Designing a nanobody against the MarR protein

The target, multiple antibiotic resistance protein MarR from a Burkholderiaceae bacterium: MTRHYDAYVAPTGLKNTQYSLLSHVVLLGPIKPSALAARMRLDASTLTRNLQPLVAQGWLTQGPGDDARSRLIEATEAGRAKRTEGQRAWKQAQLALNARLGSDRVAALHALIDDCMAQLDAADDDQGEVR

The starting nanobody (VHH): DVQLVESGGGVVQPGGSLRLSCVASGYSLDDYSMGWYRQAPGKEREKVAHINNVDLTSYADSAKGRFTISRDESKNTVYLQMNSLRPEDTAAYYCRAYHYILRETYWGQGTLVTVSS

Modelled complex:
């Protein structure tokens, strides 16, 4: 699975971990580093290392470093465009997988995912709102 | 700020049709799997239909052949076309979204469908 998706996204210049980080910032930004790390379940040093190449490419910005409350991570226009490119590649990988596994296997996999999601939803429904 | 707003419920005679809509605000439908669930009075909520971000669908046995889930990415809207409706389809129908990136589940407030003569 992972090698299949990596092959389709590699032409974009994005690894899966980079796509995930870029996507979180596009969706959640502007965002403090501590909040982003918490949302991604990363420690601060891992987040700092993972941000560096995306900032260097001009896909993300991080504000001036003197005040943690003013140091926000944002996606640039180039970063938003790159995330869109990565999303298209991910969808192509999914479509290729569906075609290669055949309709019966895809239907079985889909049903299993639905069962898992339904069990998680039942636990969430006891609280009335998803956290 | 994800919000799901359902519409299209109402009262309809047996054998009739309704089309439910769920408009998602906040994020693109390409980031979600979407589903329709229903809950009749005195019963547990049950899955009716599911669609992922590449339009792969699945249905509960009670819905197969009668209901069709679809999505329109340009309108951030998911539909449930319900045909050949029966009194046992009477329920509150809920839209559900699961965000693949953020790993969060969202529910709409529901729309009521009543099938009676």
């Amino acid at each position: 699975m992972t090698r299949h998706y990596d092959a389709y996204v590699a032409p974009t210049g994005l690894k899966n971990t980079q796509y995930s980080l870029l996507s979180h910032v596009v969706l959640l930004g502007p965002i403090k580093p501590s909040a982003l790390a918490a949302r991604m379940r990363l420690d601060a040093s891992t987040l700092t290392r993972n941000l560096q190449p995306l900032v260097a490419q001009g896909w993300l910005t991080q504000g001036p470093g003197d005040d943690a409350r003013s140091r926000l991570i944002e996606a640039t226009e180039a970063g938003r465009a790159k995330r869109t490119e990565g999303q298209r590649a991910w969808k192509q990988a999914q479509l290729a997988l569906n075609a290669r596994l055949g309709s019966d296997r895809v239907a079985a996999l889909h049903a299993l995912i639905d069962d898992c999601m339904a069990q998680l939803d039942a636990a969430d429904d006891d609280q009335g709102e998803v956290r | 700020d994800v919000q799901l707003v359902e519409s299209g419920g109402g009262v309809v005679q047996p054998g009739g049709s309704l089309r439910l809509s769920c408009v998602a605000s906040g994020y693109s439908l390409d980031d979600y799997s979407m589903g329709w669930y229903r809950q009749a009075p005195g019963k547990e909520r049950e899955k009716v239909a599911h669609i992922n971000n590449v339009d792969l669908t699945s249905y509960a046995d009670s819905a197969k052949g009668r209901f069709t889930i679809s999505r329109d990415e340009s309108k951030n809207t998911v539909y449930l076309q319900m045909n050949s409706l029966r009194p046992e389809d009477t329920a509150a129908y809920y839209c559900r979204a699961y965000h693949y990136i953020l790993r969060e589940t969202y529910w709409g407030q529901g729309t009521l469908v009543t099938v009676s003569s």

The site was largely helical. The nanobody's CDR3 placed I101 and L102 on a patch formed by MarR's S23, H24, L27 and L28, while its E104 paired with target R39. In CDR1, D30 and D31 formed salt bridges with target K91 and R83, respectively. CDR2 rested V54 against MarR's K91, Q94 and L95 and also reached its H110.

Numbering runs sequentially along each chain and follows no antibody scheme. All structures and outcomes here were computed from predictions of the binding interface; none was measured.

Mutant 1. D30H+L102Y was predicted to destabilize the complex severely relative to the starting design. No reliable binding pose emerged. Histidine gave up the negative charge that had paired with MarR's K91, and tyrosine may have been too bulky for the spot on target L27 and L28, but either could have been responsible.

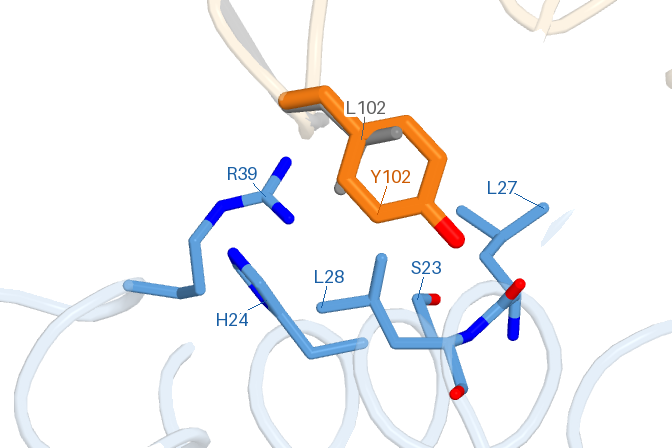
L102Y, overlaid on the earlier design's pose near MarR's S23, H24, L27, L28 and R39, with the old side chain gray, the new one orange and target residues blue. Each close-up shows one of several predicted models, with close polar atoms joined by dashes; only those that persist from model to model count as bonds in the text.

Mutant 2. S33T+V54F had a negative predicted effect. Neither residue at binder position 33 made a steady contact. Phenylalanine kept valine's packing on MarR's K91 and Q94 but lost L95, and the nanobody shifted, taking its Y27 off target L27 and its Y98 off target M117. The ring may have been too large to sit as valine had.

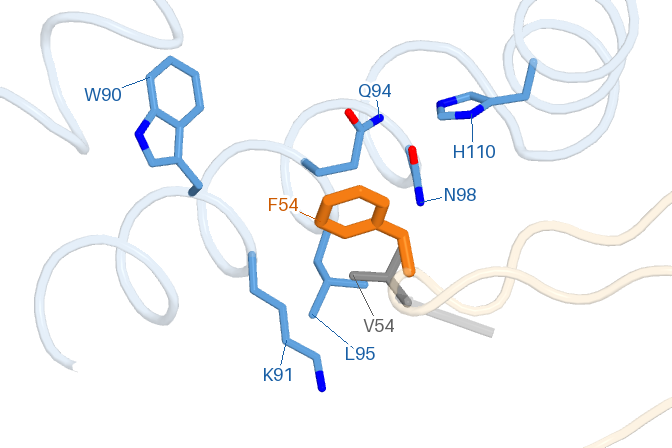
V54F beside target residues W90, K91, Q94 and L95.

Mutant 3. D31M+N53Q was less likely to bind, by the model. Methionine lay against MarR's Q87 and W90, and the new glutamine also reached W90. However, aspartate's salt bridge to target R83 and hydrogen bond to Q87 were gone, suggesting that the added packing was a poor trade for those polar contacts.

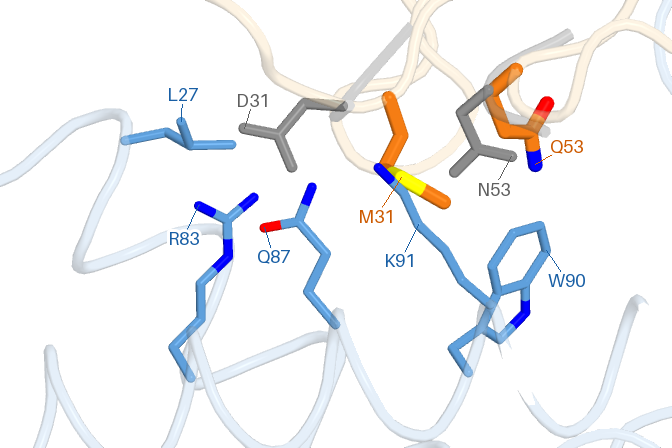
D31M+N53Q with MarR's R83, Q87, W90 and K91.

Mutant 4. For R96N+L102I, the predicted effect was negative. Binder R96 had only grazed target D121, and asparagine found no steady partner. In a shifted pose, isoleucine touched MarR's H24 and L28, whereas leucine had touched L27 and L28. Branching closer to the backbone may have fitted this patch less well.

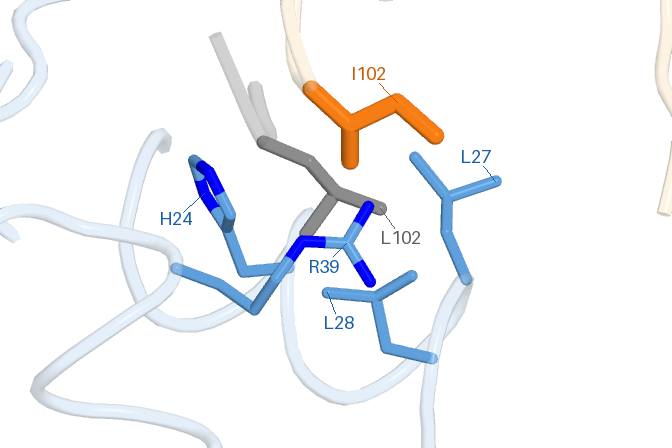
L102I near target H24, L27, L28 and R39.

Mutant 5. N52D+H99V was predicted to stabilize the complex and became the current lead, so both mutations were carried forward. Their own contacts did not explain the gain: position 52 lost a faint touch on MarR's H110, and position 99 still only brushed target L27. The nanobody did settle differently, with its L102 gaining target H24 and its Y98 leaving target M117, so the benefit may have been indirect.

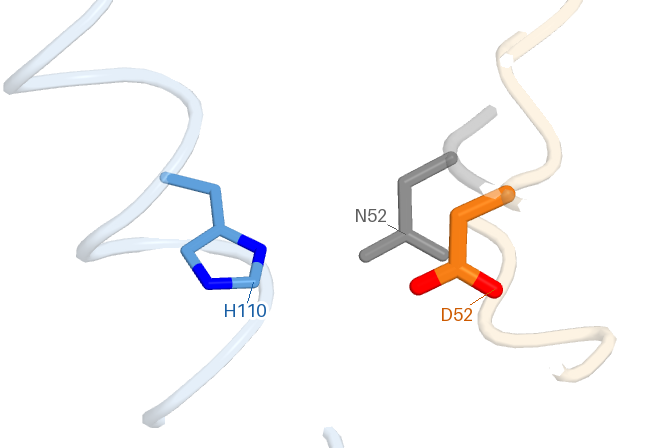
N52D shown with MarR's H110.

Mutant 6. V54I+L102I was much less likely to bind than the new lead, by the model. Both isoleucines kept their predecessors' partners, but the pose moved. Despite new hydrogen bonds elsewhere, binder I101 lost its packing on MarR's H24 and L27, and the backbone of binder D30 lost its hydrogen bond to target Q87. Even conservative swaps apparently could unseat other residues.

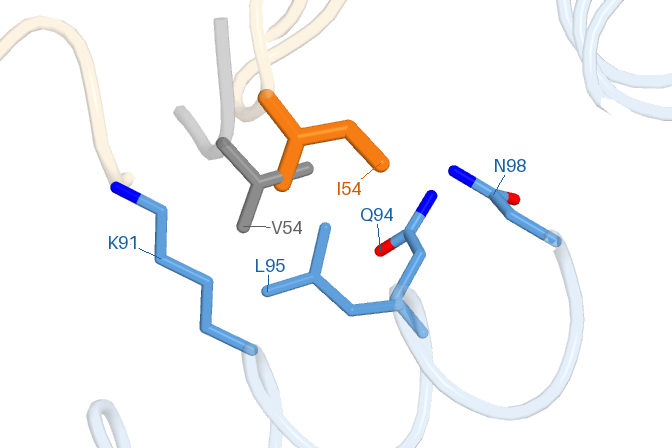
V54I alongside target K91, Q94, L95 and N98.

Mutant 7. D30Y+V54L was predicted to destabilize the complex. Tyrosine lay against MarR's Q87 and K91 and hydrogen-bonded to the K91 backbone, but the salt bridge disappeared. Leucine retained valine's partners in a shifted pose. Losing the charge pair was a plausible cause, although the extra bulk at binder position 54 could also have contributed.

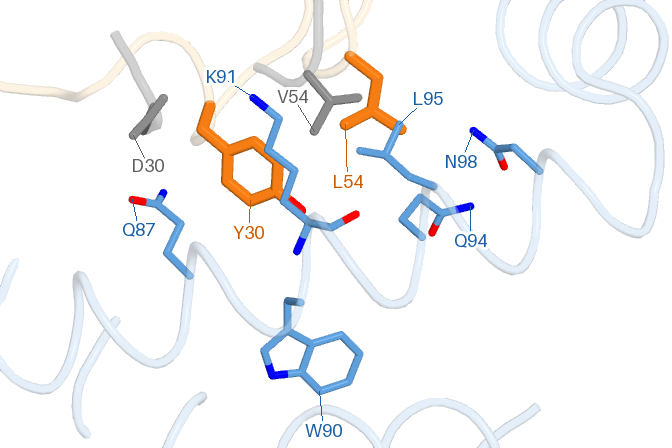
D30Y+V54L with MarR's Q87, K91, Q94 and L95.

Mutant 8. The predicted effect of Y27N+L102W was strongly negative, and the model could not place the nanobody with confidence. In the lead, binder Y27 and L102 had both leaned on MarR's L27. Making one small and polar and the other much larger probably spoiled the fit around that hydrophobic side chain.

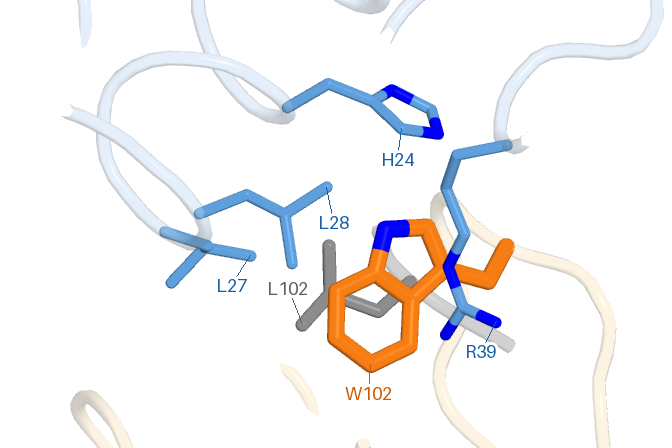
L102W shown with target H24, L27, L28 and R39.

Mutant 9. D30S+I101Y was far less likely to bind, by the model, and yielded no trustworthy pose. Serine could not replace the salt bridge to MarR's K91. Binder I101 had nestled against target S23, H24 and L27, with a backbone hydrogen bond to H24, an arrangement that may have had no room for tyrosine.

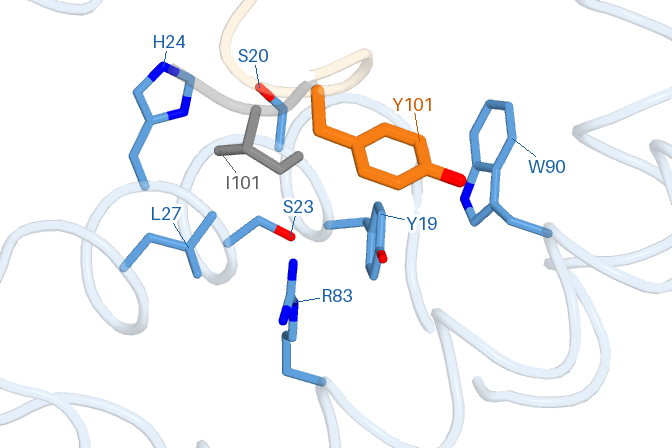
I101Y with MarR's Y19, S23, H24, L27 and W90.

Mutant 10. N53D+E104Q had a negative predicted effect. Binder position 53 remained at the fringe of MarR's K91, so its new charge earned no salt bridge. Glutamine still reached target R39, but through a neutral hydrogen bond, which was probably worth less than glutamate's charge pair.

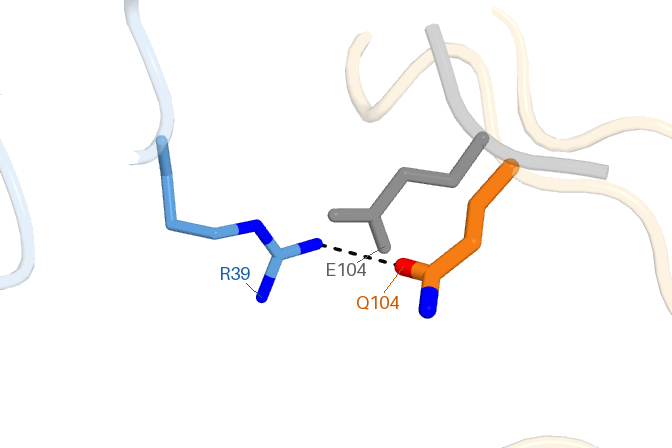
E104Q next to target R39.

Mutant 11. V54R+E104D was predicted to destabilize the complex greatly. The shorter aspartate preserved the salt bridge to MarR's R39. Arginine kept only target K91 among valine's partners, and as the pose moved, binder I101 lost its packing on target H24. A long, positive side chain beside a lysine looked like the larger problem, though it was not tested alone.

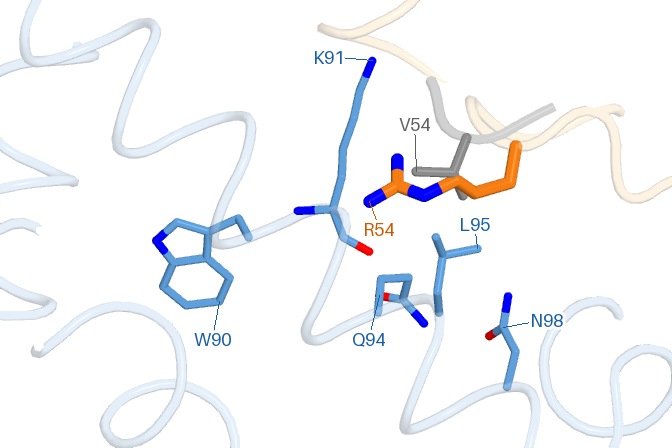
V54R near MarR's W90, K91, Q94 and L95.

Mutant 12. For D30E+L56D the predicted effect was about neutral, and the current lead stayed. Glutamate kept the charge but only skimmed MarR's Q87 and K91, losing the salt bridge. At binder position 56, aspartate left target V106 and hydrogen-bonded to N98. In the shifted pose, binder D52 also bonded to N98 and binder S58 met target D104, so gains in CDR2 may have offset losses in CDR1.

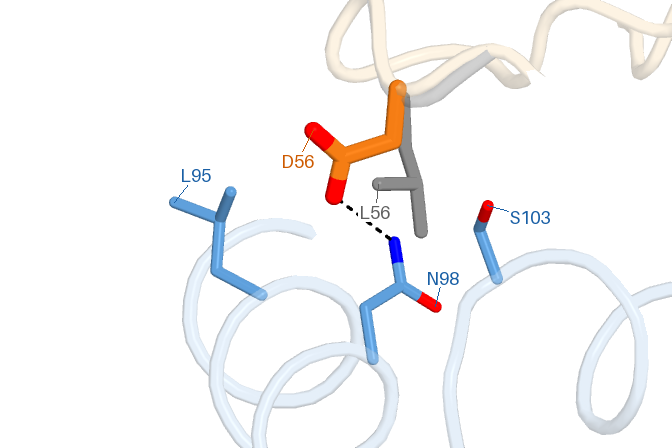
L56D with target L95, N98 and S103, the old binder overlaid on the new pose.

Mutant 13. S33A+L56G was more likely to bind, by the model, and both mutations joined the current lead. Position 33 still had no steady contact, and glycine gave up leucine's packing on MarR's S103 and V106. Yet the nanobody resettled, bringing its H50 against target A107, its S58 against target D104, and its D52 into a hydrogen bond with target N98. Removing the leucine side chain plausibly let the rest of CDR2 fit better.

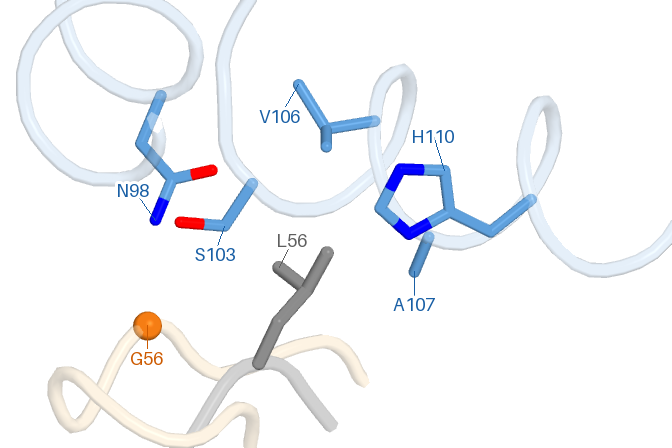
L56G beside MarR's N98, S103, V106 and A107.

Mutant 14. Against this lead, D52G+I101L had a strongly negative predicted effect. Glycine erased aspartate's hydrogen bonds to MarR's Q94 and N98. Leucine stayed on target S23, H24 and L27, but lost Y19 and the backbone hydrogen bond to H24. The pose shifted and binder D30 and H50 lost contacts too, which new polar contacts elsewhere apparently could not repay.

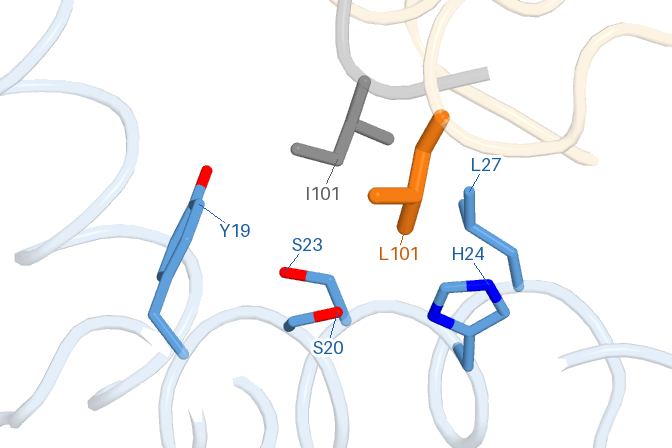
I101L with target Y19, S20, S23, H24 and L27.

Mutant 15. D31L+I101Q was predicted to destabilize the complex. Leucine reached MarR's L27 but abandoned the polar contacts with R83 and Q87. Glutamine held target Y19 and S23 while losing H24 and L27. Both swaps seemed mismatched, putting a hydrophobic residue where an arginine had offered a charge pair and a polar one where isoleucine had covered a leucine.

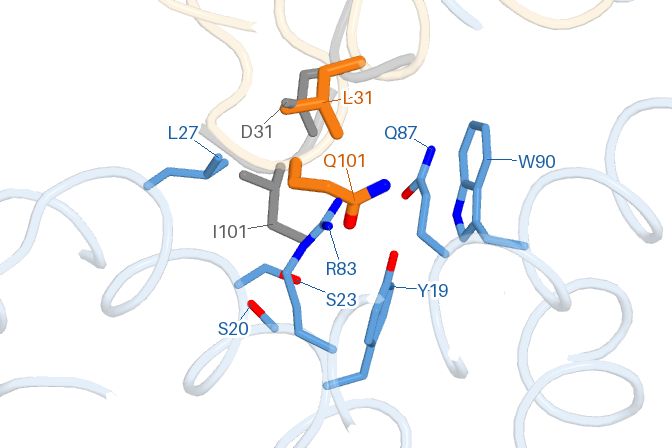
D31L+I101Q near MarR's Y19, S23, L27, R83 and Q87.

Mutant 16. By the model, L102D+Y106W was much less likely to bind. Aspartate left MarR's H24, L27 and L28 to pair with R39, while binder E104 lost its own bridge to that arginine. Tryptophan made no steady contact where tyrosine had made little. In effect, hydrophobic packing was sacrificed for a salt bridge that merely changed hands.

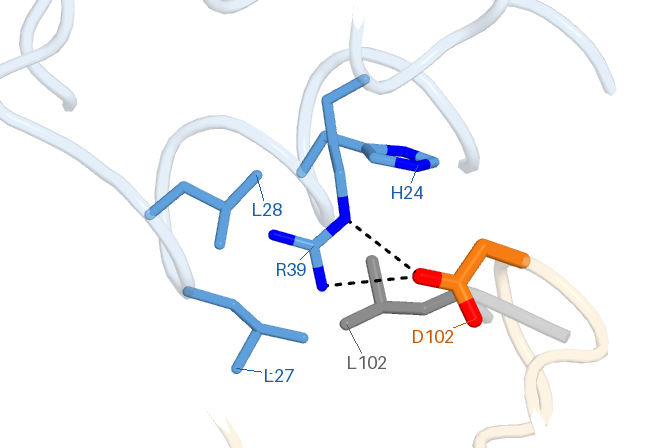
L102D alongside target H24, L27, L28 and R39.

Mutant 17. D52N+G56L, which restored two starting residues, had a negative predicted effect. Leucine lay against MarR's N98, S103, V106 and A107, but asparagine bonded to target H110 in place of Q94 and N98. Binder H50 and S58 lost their packing, and binder Y98 its hydrogen bond to target D114. This supported D52 and G56 as a pair, without separating their contributions.

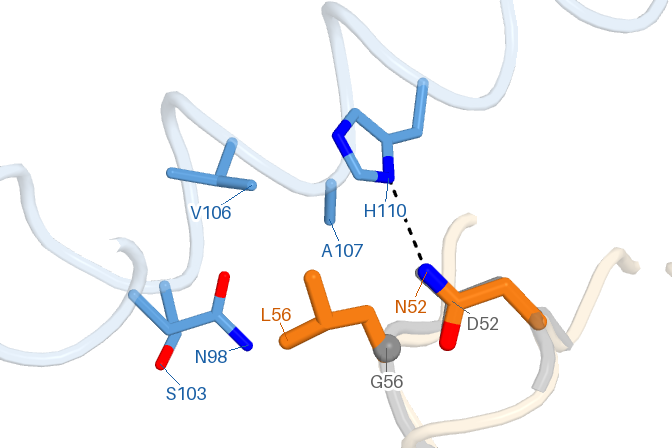
D52N+G56L with MarR's N98, S103, V106, A107 and H110, the old binder overlaid on the new pose.

Mutant 18. G56K+V99Y was predicted to destabilize the complex sharply. Lysine rested on MarR's S103, and tyrosine lost valine's faint touch on target L27. Binder Y98 lost its hydrogen bond to target D114, though binder R96 gained a salt bridge there. These modest exchanges did not account for so large a drop.

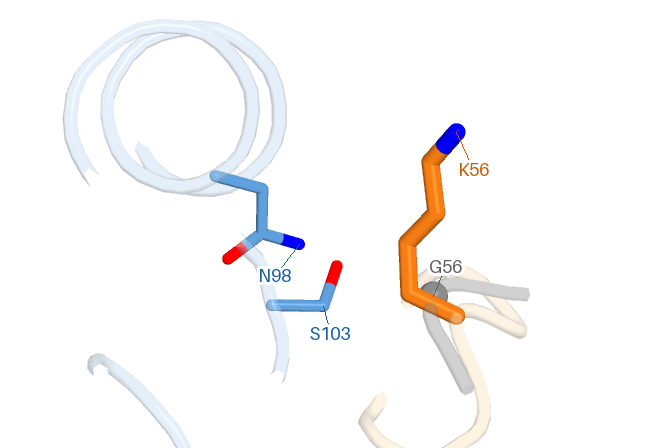
G56K next to target N98 and S103.

The best design overall was mutant 13, which carried S33A+N52D+L56G+H99V and was predicted to be far more likely to bind than the starting nanobody.

Its sequence: DVQLVESGGGVVQPGGSLRLSCVASGYSLDDYAMGWYRQAPGKEREKVAHIDNVDGTSYADSAKGRFTISRDESKNTVYLQMNSLRPEDTAAYYCRAYVYILRETYWGQGTLVTVSS

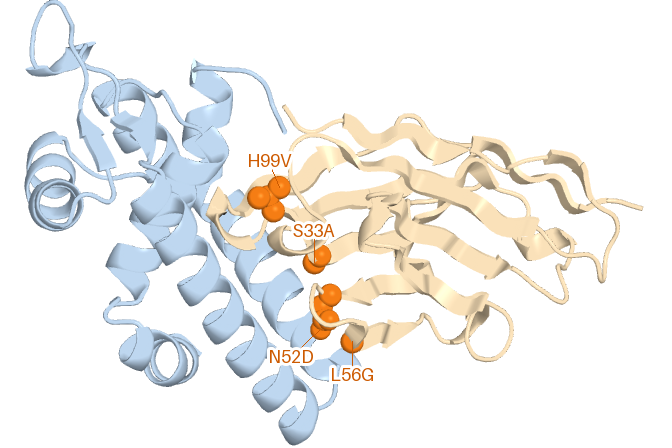
The whole final complex, with MarR pale blue, the nanobody pale orange and side chains that differ from the start as orange spheres.

For this target, the predictions favored closely fitted aliphatic side chains: binder I101 and L102 on MarR's Y19, S23, H24, L27 and L28, and a compact V54 on its K91, Q94 and L95. Around these they favored acids facing basic residues, with binder D30, D31 and E104 paired to target K91, R83 and R39, respectively. In CDR2 they preferred aspartate at 52, hydrogen-bonded to MarR's Q94 and N98, together with glycine at 56. Binder Y27, Y98 and Y100 added aromatic packing on target L27, D114 and W90.

The predictions disfavored mutants that enlarged binder position 54, reshaped 101 or 102 or made them polar, removed the acids at 30, 31 or 104, or replaced G56 with a long side chain. Because mutations came in pairs, these single-position preferences remained inferences. Extra contacts at a mutated residue were a poor guide, and the model seemed to reward how well the loops sat together on MarR.